# Tuning a nanobody against an L,D-transpeptidase domain protein

The target is an L,D-transpeptidase catalytic domain-containing protein from Verrucomicrobiota, and the sequence here may be just one domain of it. The site is a patch of strands and loops that mixes aromatic rings with polar side chains and accessible backbone.

Target sequence: MQAPSTTLLAPLLAIGLSAATALPAQDVPLLSRIFGNASFSSSSSLTTKEKRVEINLTTQQLKAYQGRRLVMQTKISSGKNRGTPTGSFRAGPYKNKEHYSSLYDNAPMPWSIQVTGHIFIHGYSIVPEFPASHGCIRVPISGRNPAKRLFEWLDVGTPIKIAY

Starting binder, a 121-residue nanobody (VHH): QVQLQESGGGLEQPGGSLRLSCATSGVLSSLNTVGWYRQAPGKQRELVATFDILEYTNYADFVEGRFTISRDNAKNTVYLQMNGLRPEDTAVYYCHAWKPIPGSGKFLDYWGQGTQVTVSS

Modelled complex:
């Protein structure tokens, strides 16, 4: 019986197909499975492909990166009166094409990505480049539909940094 | 319906510690997200920390590593360990939980009544 040497694993197991990922599942914590299966490849390739999102509340802009590459940038509208939390978050666990606001009369929130609690990144029809929401981060559905593009690109667990 | 009851607030000195508790009447592990918010007089309610169903924790920047959120599923209780308290941490602290309604795209919100934390200056 063995932990993955590899665990996390001896890098020696990272090269082959997904063969290095893990031995058959055992009674290990979910986190070690996630690390063993999802996080290991060549470290430089994995690092350059890691996704992250940065939200600037001062400029009202969202930037999505994969590695060093800027994948997309879009205007946003965040919470008025500093209603959007700042900090480091991870996308999810809720991510769904359709969500309805429990606080605001079931208003539709298309392309919803949970940030924390009831704060979401979601699509909206009219997005001024100033804070106008109750806390959520509104992304346009007009034009090239950046809300949909972000939603389809982003994975649950993607780091999200929100700051002024 | 989930009921949330906070406890553990009180008066503390700068640099001191408090542990807040939030007892839930439902199954804690079935909630999408549980967390702590705070509201100081004249200010908006702001997020402090969250713990989600995937076991990720999130903290607001002002926490600066001083607070730790945790949970005990057997006791259906969420905790906020607050260390290095500062006068600016003075606020009412609210427990919050979010429970999905299966298959609907909708959630139910639950808030506690709040517990006062006061850090003298």
């Amino acid at each position: 019986m063995q932990a993955p040497s590899t665990t996390l694993l001896a890098p020696l197991l990272a090269i082959g197909l997904s063969a290095a990922t893990a031995l058959p599942a055992q009674d290990v914590p979910l986190l070690s499975r996630i690390f063993g299966n999802a996080s290991f490849s060549s470290s430089s390739s994995l690092t350059t492909k890691e996704k992250r999102v940065e939200i600037n509340l001062t400029t009202q802009q969202l930037k999505a990166y994969q590695g060093r590459r800027l994948v997309m940038q879009t205007k946003i509208s965040s919470g008025k009166n500093r209603g959007t939390p700042t900090g480091s978050f991870r996308a999810g666990p809720y991510k769904n094409k359709e969500h309805y606001s429990s606080l605001y009369d079931n208003a539709p929130m298309p392309w919803s990505i949970q940030v924390t609690g009831h704060i979401f990144i979601h699509g909206y029809s009219i997005v001024p480049e100033f804070p106008a929401s109750h806390g959520c981060i509104r992304v346009p559905i007009s034009g090239r539909n950046p809300a949909k593009r972000l939603f389809e690109w982003l994975d649950v667990g993607t780091p999200i940094k929100i700051a002024y | 319906q989930v009921q949330l009851q906070e406890s553990g607030g009180g008066l503390e000195q700068p640099g001191g510690s408090l542990r807040l508790s939030c007892a839930t009447s439902g199954v804690l592990s079935s909630l999408n997200t549980v967390g702590w918010y705070r509201q100081a007089p004249g200010k908006q309610r702001e997020l402090v920390a969250t713990f989600d169903i995937l076991e990720y924790t999130n903290y607001a920047d002002f926490v600066e590593g001083r607070f730790t959120i945790s949970r005990d599923n057997a006791k259906n209780t969420v905790y906020l360990q607050m260390n290095g308290l500062r006068p600016e941490d003075t606020a009412v602290y609210y427990c919050h939980a979010w429970k999905p309604i299966p298959g609907s795209g909708k959630f139910l919100d639950y808030w506690g009544q709040g517990t006062q934390v006061t850090v003298s200056s």

Every structure and binding verdict below comes from computation, and none from experiment. Numbering runs sequentially along each chain and follows no antibody scheme. Replacements are always in the binder, and each design is built on the best design so far.

## 1. Asn32 to Ile, Asp52 to Phe

In the starting design, Asn32 in CDR1 hydrogen-bonds to target Gln114, and Asp52 in CDR2 rests against target Pro93. Status of the Ile and Phe pair: predicted affinity diminishes versus the start.

The variant cannot be placed reliably on the target. Lost polarity or added bulk could be responsible, but the two replacements can't be separated. Both are dropped.

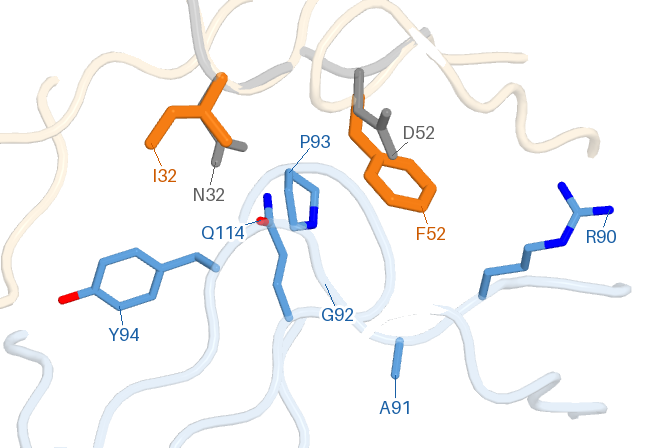
Asn32 to Ile and Asp52 to Phe, laid onto the earlier pose near target Pro93 and Gln114, with old side chains gray, new ones orange and target residues blue. Here and below, any dashes link polar atoms that lie close in one sampled model; the text goes by what most predictions agree on, which may be fewer bonds.

## 2. Leu54 to Tyr

Leu54 in CDR2 touches target Pro93. In silico, the Tyr variant's affinity improves over the starting design.

The ring lies against target Arg90 and Gly92 as well as Pro93, and the nanobody docks differently. Broader coverage may help, although its effect is hard to tell from that of the new orientation. Tyr54 is carried forward.

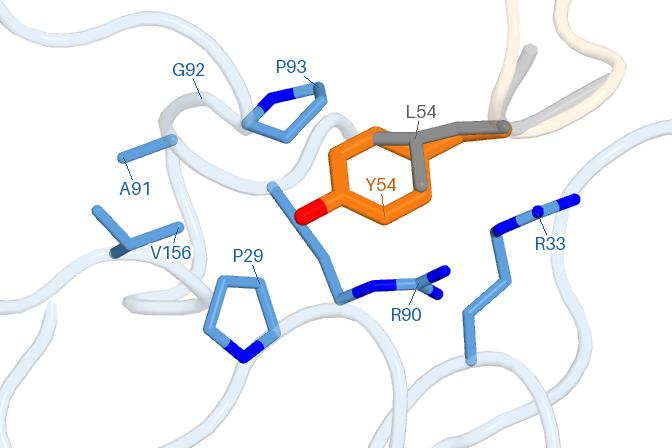
Leu54 to Tyr near target Arg90, Gly92 and Pro93, with the old binder laid onto the new pose.

## 3. Phe107 to Asp

Phe107 in CDR3 sits against target Tyr94 and His99. The computed binding call for Asp here is a gain.

Asp107 hydrogen-bonds to target His99 and to both the side chain and backbone of target Ser102. The binder shifts, so its Thr33 bonds to target Gln114 and its Leu47 meets target Pro85 and Phe89. Meanwhile binder Asp52 loses a bond to target Thr116, and binder Tyr54 leaves target Arg90 and Gly92. A small carboxylate probably satisfies hydrogen-bond donors that a phenyl ring can only cover. Asp107 stays.

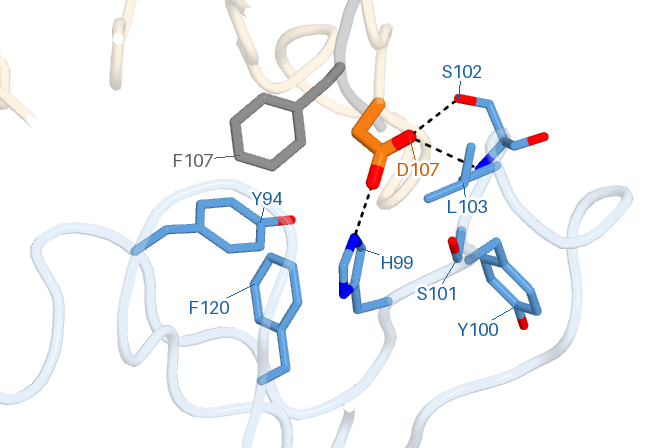
Phe107 to Asp, with target Tyr94, His99 and Ser102.

## 4. Asp52 to Asn, Leu108 to Thr

Asp52 contacts target Pro93, while Leu108 in CDR3 only grazes target Ser102. Note on the Asn and Thr pair: predicted binding goes up.

Both new residues keep those same contacts. Elsewhere, binder Tyr54 reaches target Val156, binder Asp61 bonds to target Thr86, and the backbone of binder Gly105 bonds to target His99. Some packing on target Thr116, Gly117 and His118 is lost. Removing a charge beside proline or trimming a little-used hydrophobic side chain might help, but the contacts don't settle it. Both replacements are kept.

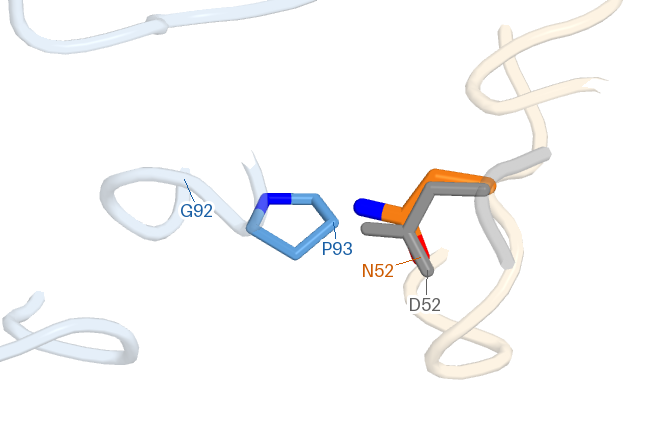
Asp52 to Asn beside target Gly92 and Pro93.

## 5. Tyr54 to Leu, Asp109 to Glu

Tyr54 now touches target Pro93 and Val156, and Asp109 in CDR3 both leans on and hydrogen-bonds to target His118. Status of the Leu and Glu pair: modelled affinity improves over the best design so far.

Leu54 touches only target Pro93, and Glu109 keeps the histidine bond. The longer acid may reach its partner more comfortably, and the tyrosine may have become dispensable after the binder shifted, though neither idea is tested alone. Both replacements go forward.

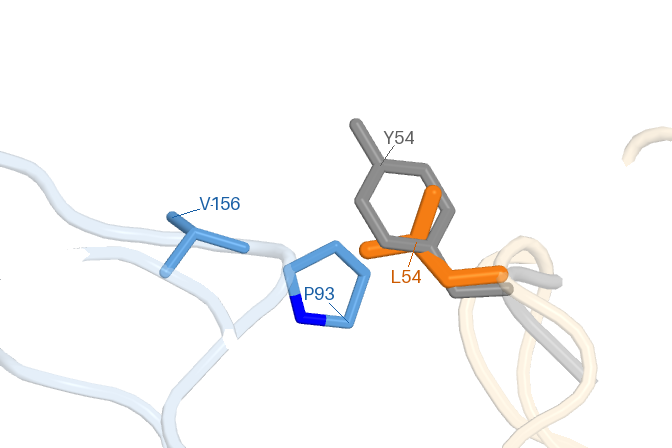
Tyr54 to Leu, with target Pro93 and Val156.

## 6. Leu28 to Ile

Leu28 in CDR1 has no lasting contact with the target. In silico, the Ile variant's affinity is on par with the best design so far.

Ile28 finds no partner either, which probably explains why this conservative swap makes no difference. Leu28 remains.

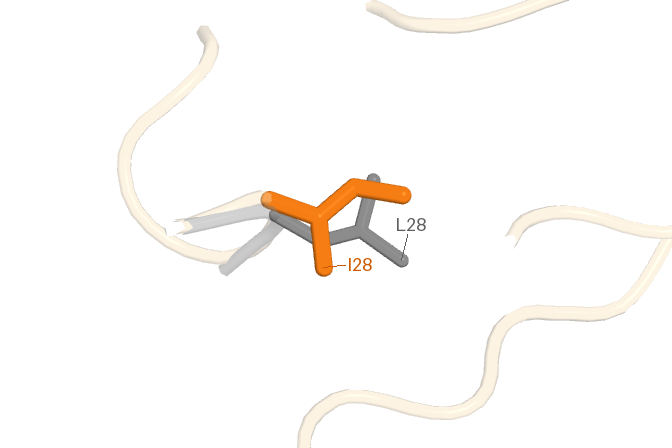
Leu28 to Ile, with no target residue near enough to draw.

## 7. Asp107 to Phe

Asp107 holds target His99 and Ser102 through hydrogen bonds. The computed binding call for a return to Phe is a large loss.

The ring touches target His99 but makes none of those bonds. The binder also moves, and its Lys106 comes away from target Tyr100 and Asn106. Since this is a single replacement, it is good evidence that the aspartate helps anchor CDR3 in the model. Asp107 is retained.

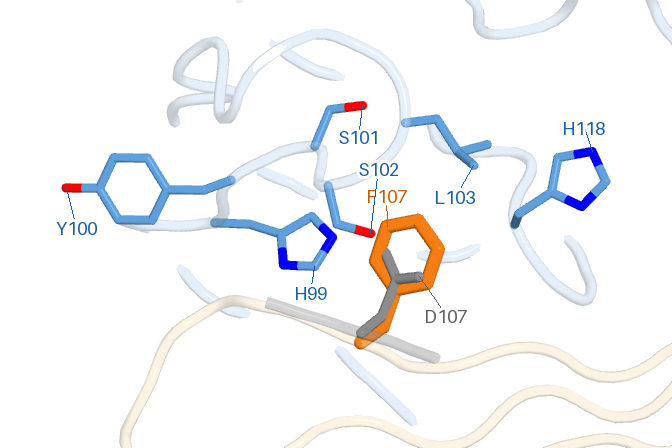
Asp107 to Phe near target His99 and Ser102, with the old binder laid onto the new pose.

## 8. Ile53 to Leu, His96 to Ser

Ile53 in CDR2 rests on target Pro93, and His96 in CDR3 just brushes target His118. Note on the Leu and Ser pair: predicted binding goes down.

Leu53 hardly reaches the proline, and Ser96 has no stable partner. Binder Leu47 loses target Phe89, although binder Tyr37 and Glu109 gain packing on target His118. A looser fit is a plausible cause, but either replacement could be behind it. Neither is kept.

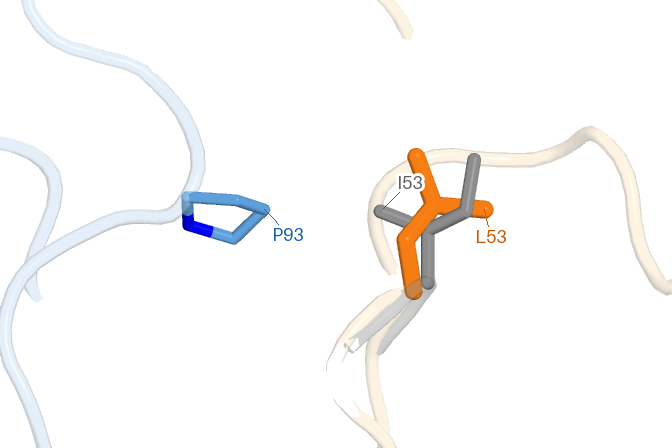
Ile53 to Leu beside target Pro93.

## 9. Asp107 to Phe, Glu109 to Asp

Asp107 bonds to target His99 and Ser102, and Glu109 to target His118. In silico, affinity with Phe and Asp at these positions declines sharply relative to the best design so far.

No trustworthy complex emerges. Design 7 suggests that Phe107 could be enough to explain the drop, leaving the shorter acid's share unknown. The variant is discarded.

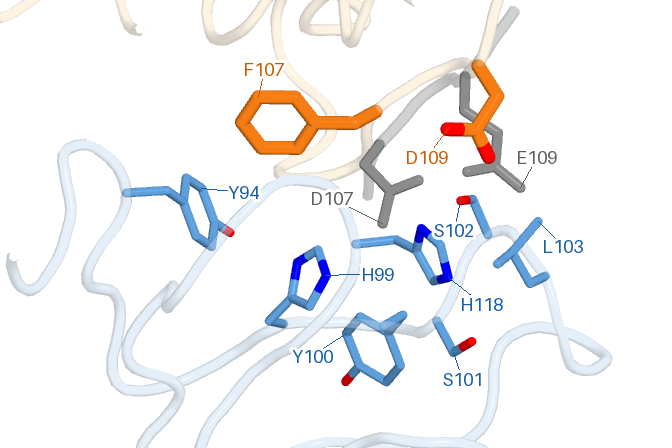
Asp107 to Phe and Glu109 to Asp, with target His99, Ser102 and His118.

## 10. Asn32 to Leu

Asn32 lies against target Pro93 and hydrogen-bonds to target Gln114. Status of the Leu replacement: expected affinity diminishes versus the best design so far.

Leu32 contacts target Pro93 and Tyr94, but the bond is gone. Binder Trp98 also loses target Gly117, and new contacts with target Gly87, Thr116 and His118 don't compensate. Together with design 1, this suggests that a hydrophobic side chain is a poor neighbour for the target's glutamine. Asn32 stays.

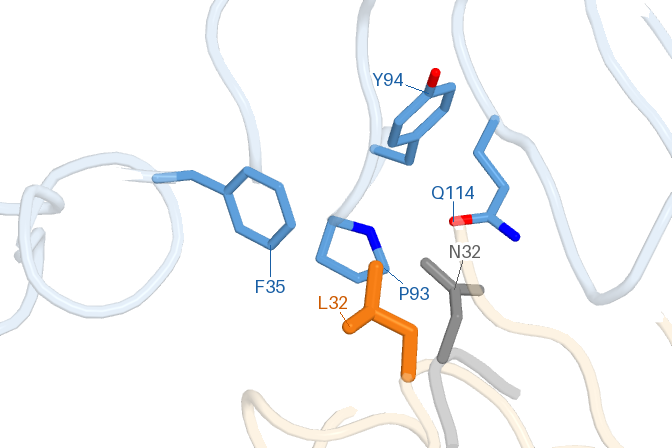
Asn32 to Leu among target Pro93, Tyr94 and Gln114.

## 11. Thr33 to Ala, Tyr56 to Ser

Thr33 in CDR1 bonds to target Gln114 and touches target Gly117, while Tyr56 in CDR2 lies across target Arg90 and Gly157. The computed binding call for Ala and Ser together is a large loss.

The variant has no dependable placement from which to read contacts. Shrinking both side chains presumably removes support from two loops at once, but which matters more is unknown. Both originals stay.

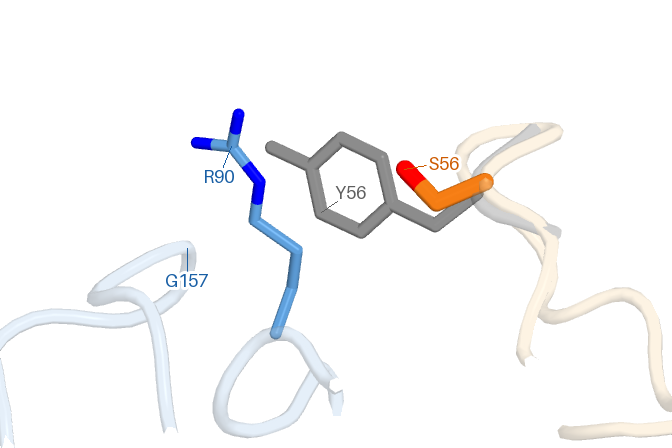
Tyr56 to Ser, laid onto the earlier pose beside target Arg90 and Gly157.

## 12. Gly105 to Ser, Glu109 to Ser

Gly105 in CDR3 pairs backbone to backbone with target Tyr100, and Glu109 bonds to target His118. Note on the two serines: predicted binding stays put.

Ser105 keeps the pairing, touches target Tyr100, and adds bonds to target His99 and the backbone of target Glu98. Ser109 contacts target Leu103, while binder Tyr37 takes over bonding to target His118. However, binder Thr33 loses its bond to target Gln114, and binder Lys106 leaves target Tyr100 and Asn106. The gains and losses appear to cancel, and neither serine is adopted.

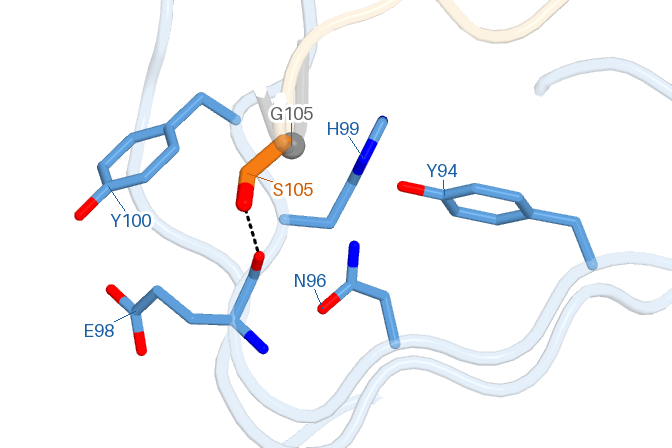
Gly105 to Ser alongside target Glu98, His99 and Tyr100.

## 13. Asn32 to Asp

Asn32 still touches target Pro93 and bonds to target Gln114. Status of the Asp replacement: modelled affinity is retained.

Asp32 only skims those two residues. Binder Thr33 loses its bond to target Gln114, and binder Leu47 gains target Thr116. Since Asp is tolerated where Leu is not, polarity may matter more here than the particular hydrogen bond. Asn32 remains.

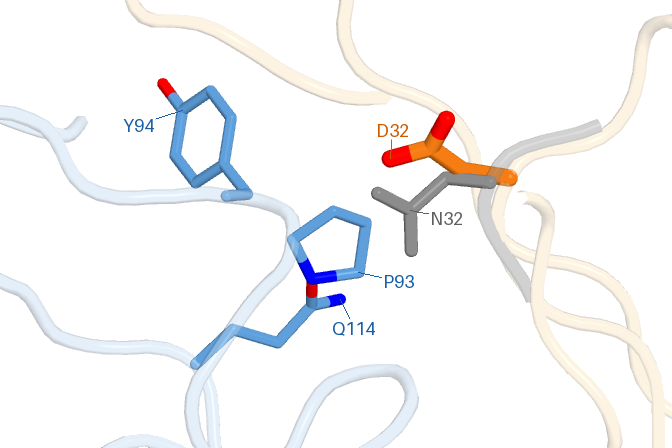
Asn32 to Asp, with target Pro93, Tyr94 and Gln114.

## 14. Thr50 to Asn, Asp107 to Tyr

Thr50 in CDR2 hydrogen-bonds to target Thr116, and Asp107 to target His99 and Ser102. In silico, the Asn and Tyr variant's affinity falls far below the best design so far.

Asn50 keeps the threonine bond. Tyr107 still bonds to target Ser102 but merely rests against target His99 and Ser101, and binder Asp61 loses its backbone pairing with target Thr86. A bulky, uncharged ring at 107 is the likelier cause given design 7, although Asn50 may contribute. Both are dropped.

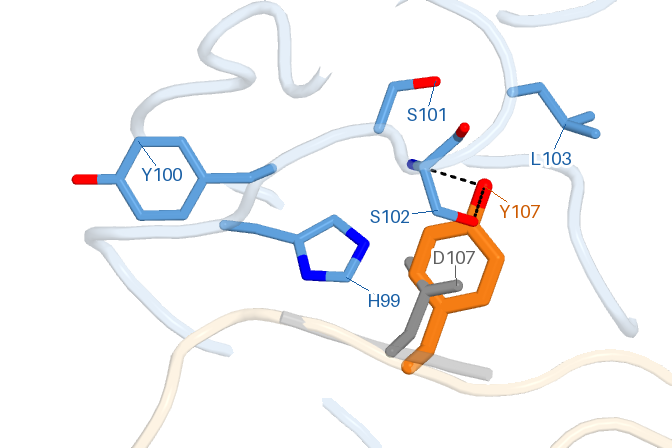
Asp107 to Tyr near target His99, Ser101 and Ser102.

## 15. Thr50 to Glu

Thr50's contact is its hydrogen bond to target Thr116. The computed binding call for Glu is no change.

Glu50 keeps that bond, packs against the same residue and bonds to the backbone of target Gly117. Binder Leu47 also meets target Thr116, while binder Thr33 loses its bond to target Gln114. That loss, or the cost of partly burying a charge, may offset the additions. Thr50 stays.

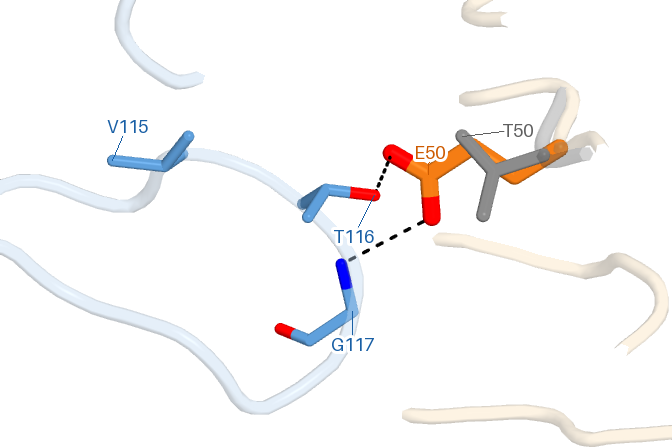
Thr50 to Glu beside target Val115, Thr116 and Gly117.

## 16. Ile53 to Lys

Ile53 sits against target Pro93. Note on the Lys replacement: predicted binding stays about level.

Lys53 makes only glancing contact with the proline, so snug packing here seems optional. That weakens the idea that losing this contact alone explains design 8. Ile53 is kept.

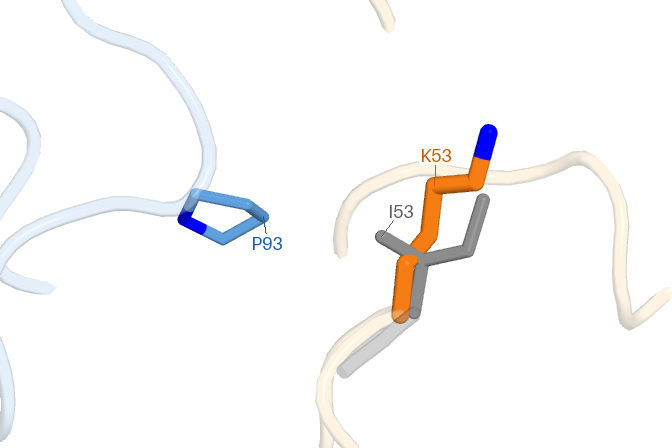
Ile53 to Lys next to target Pro93.

## What this target wants from a binder

The overall best is design 5, whose predicted binding is far better than the start's and whose interface is modelled with confidence. It carries Asp52 to Asn, Phe107 to Asp, Leu108 to Thr and Asp109 to Glu, with position 54 back at Leu.

Final sequence: QVQLQESGGGLEQPGGSLRLSCATSGVLSSLNTVGWYRQAPGKQRELVATFNILEYTNYADFVEGRFTISRDNAKNTVYLQMNGLRPEDTAVYYCHAWKPIPGSGKDTEYWGQGTQVTVSS

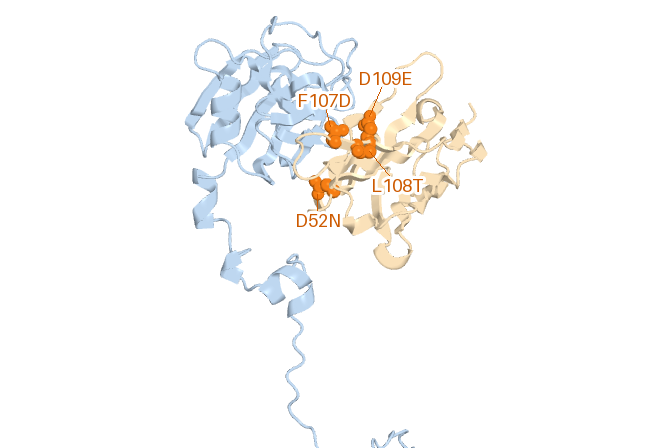
The whole final complex, with the target pale blue, the binder pale orange and side chains that differ from the start as orange spheres.

The predictions most clearly favor a small acid at binder position 107, bonding to target His99 and Ser102. Around it in CDR3, Gly105 pairs with the backbone of target Tyr100, Lys106 lies on target Tyr100 and Asn106, and Glu109 reaches target His118. Binder Trp98, never varied, covers target Tyr94, Gly117, His118 and Phe120.

In the other loops, the predictions favor a polar residue at 32 near target Gln114, a hydrogen-bonding Thr or Glu at 50 for target Thr116, and keeping the binder's Thr33 and Tyr56 as a pair. Binder positions 52 to 54 gather around target Pro93 and allow some variety. Framework residues Leu47 and Asp61, also untested, extend the interface to target Pro85, Thr86 and Phe89.

The predictions argue against an aromatic ring at 107, a hydrophobic side chain at 32, shrinking 33 and 56 together, and combining Leu53 with Ser96. Extra hydrogen bonds from 50 or 105 bring no predicted gain in designs that lose contacts elsewhere, so judge each replacement across the whole interface.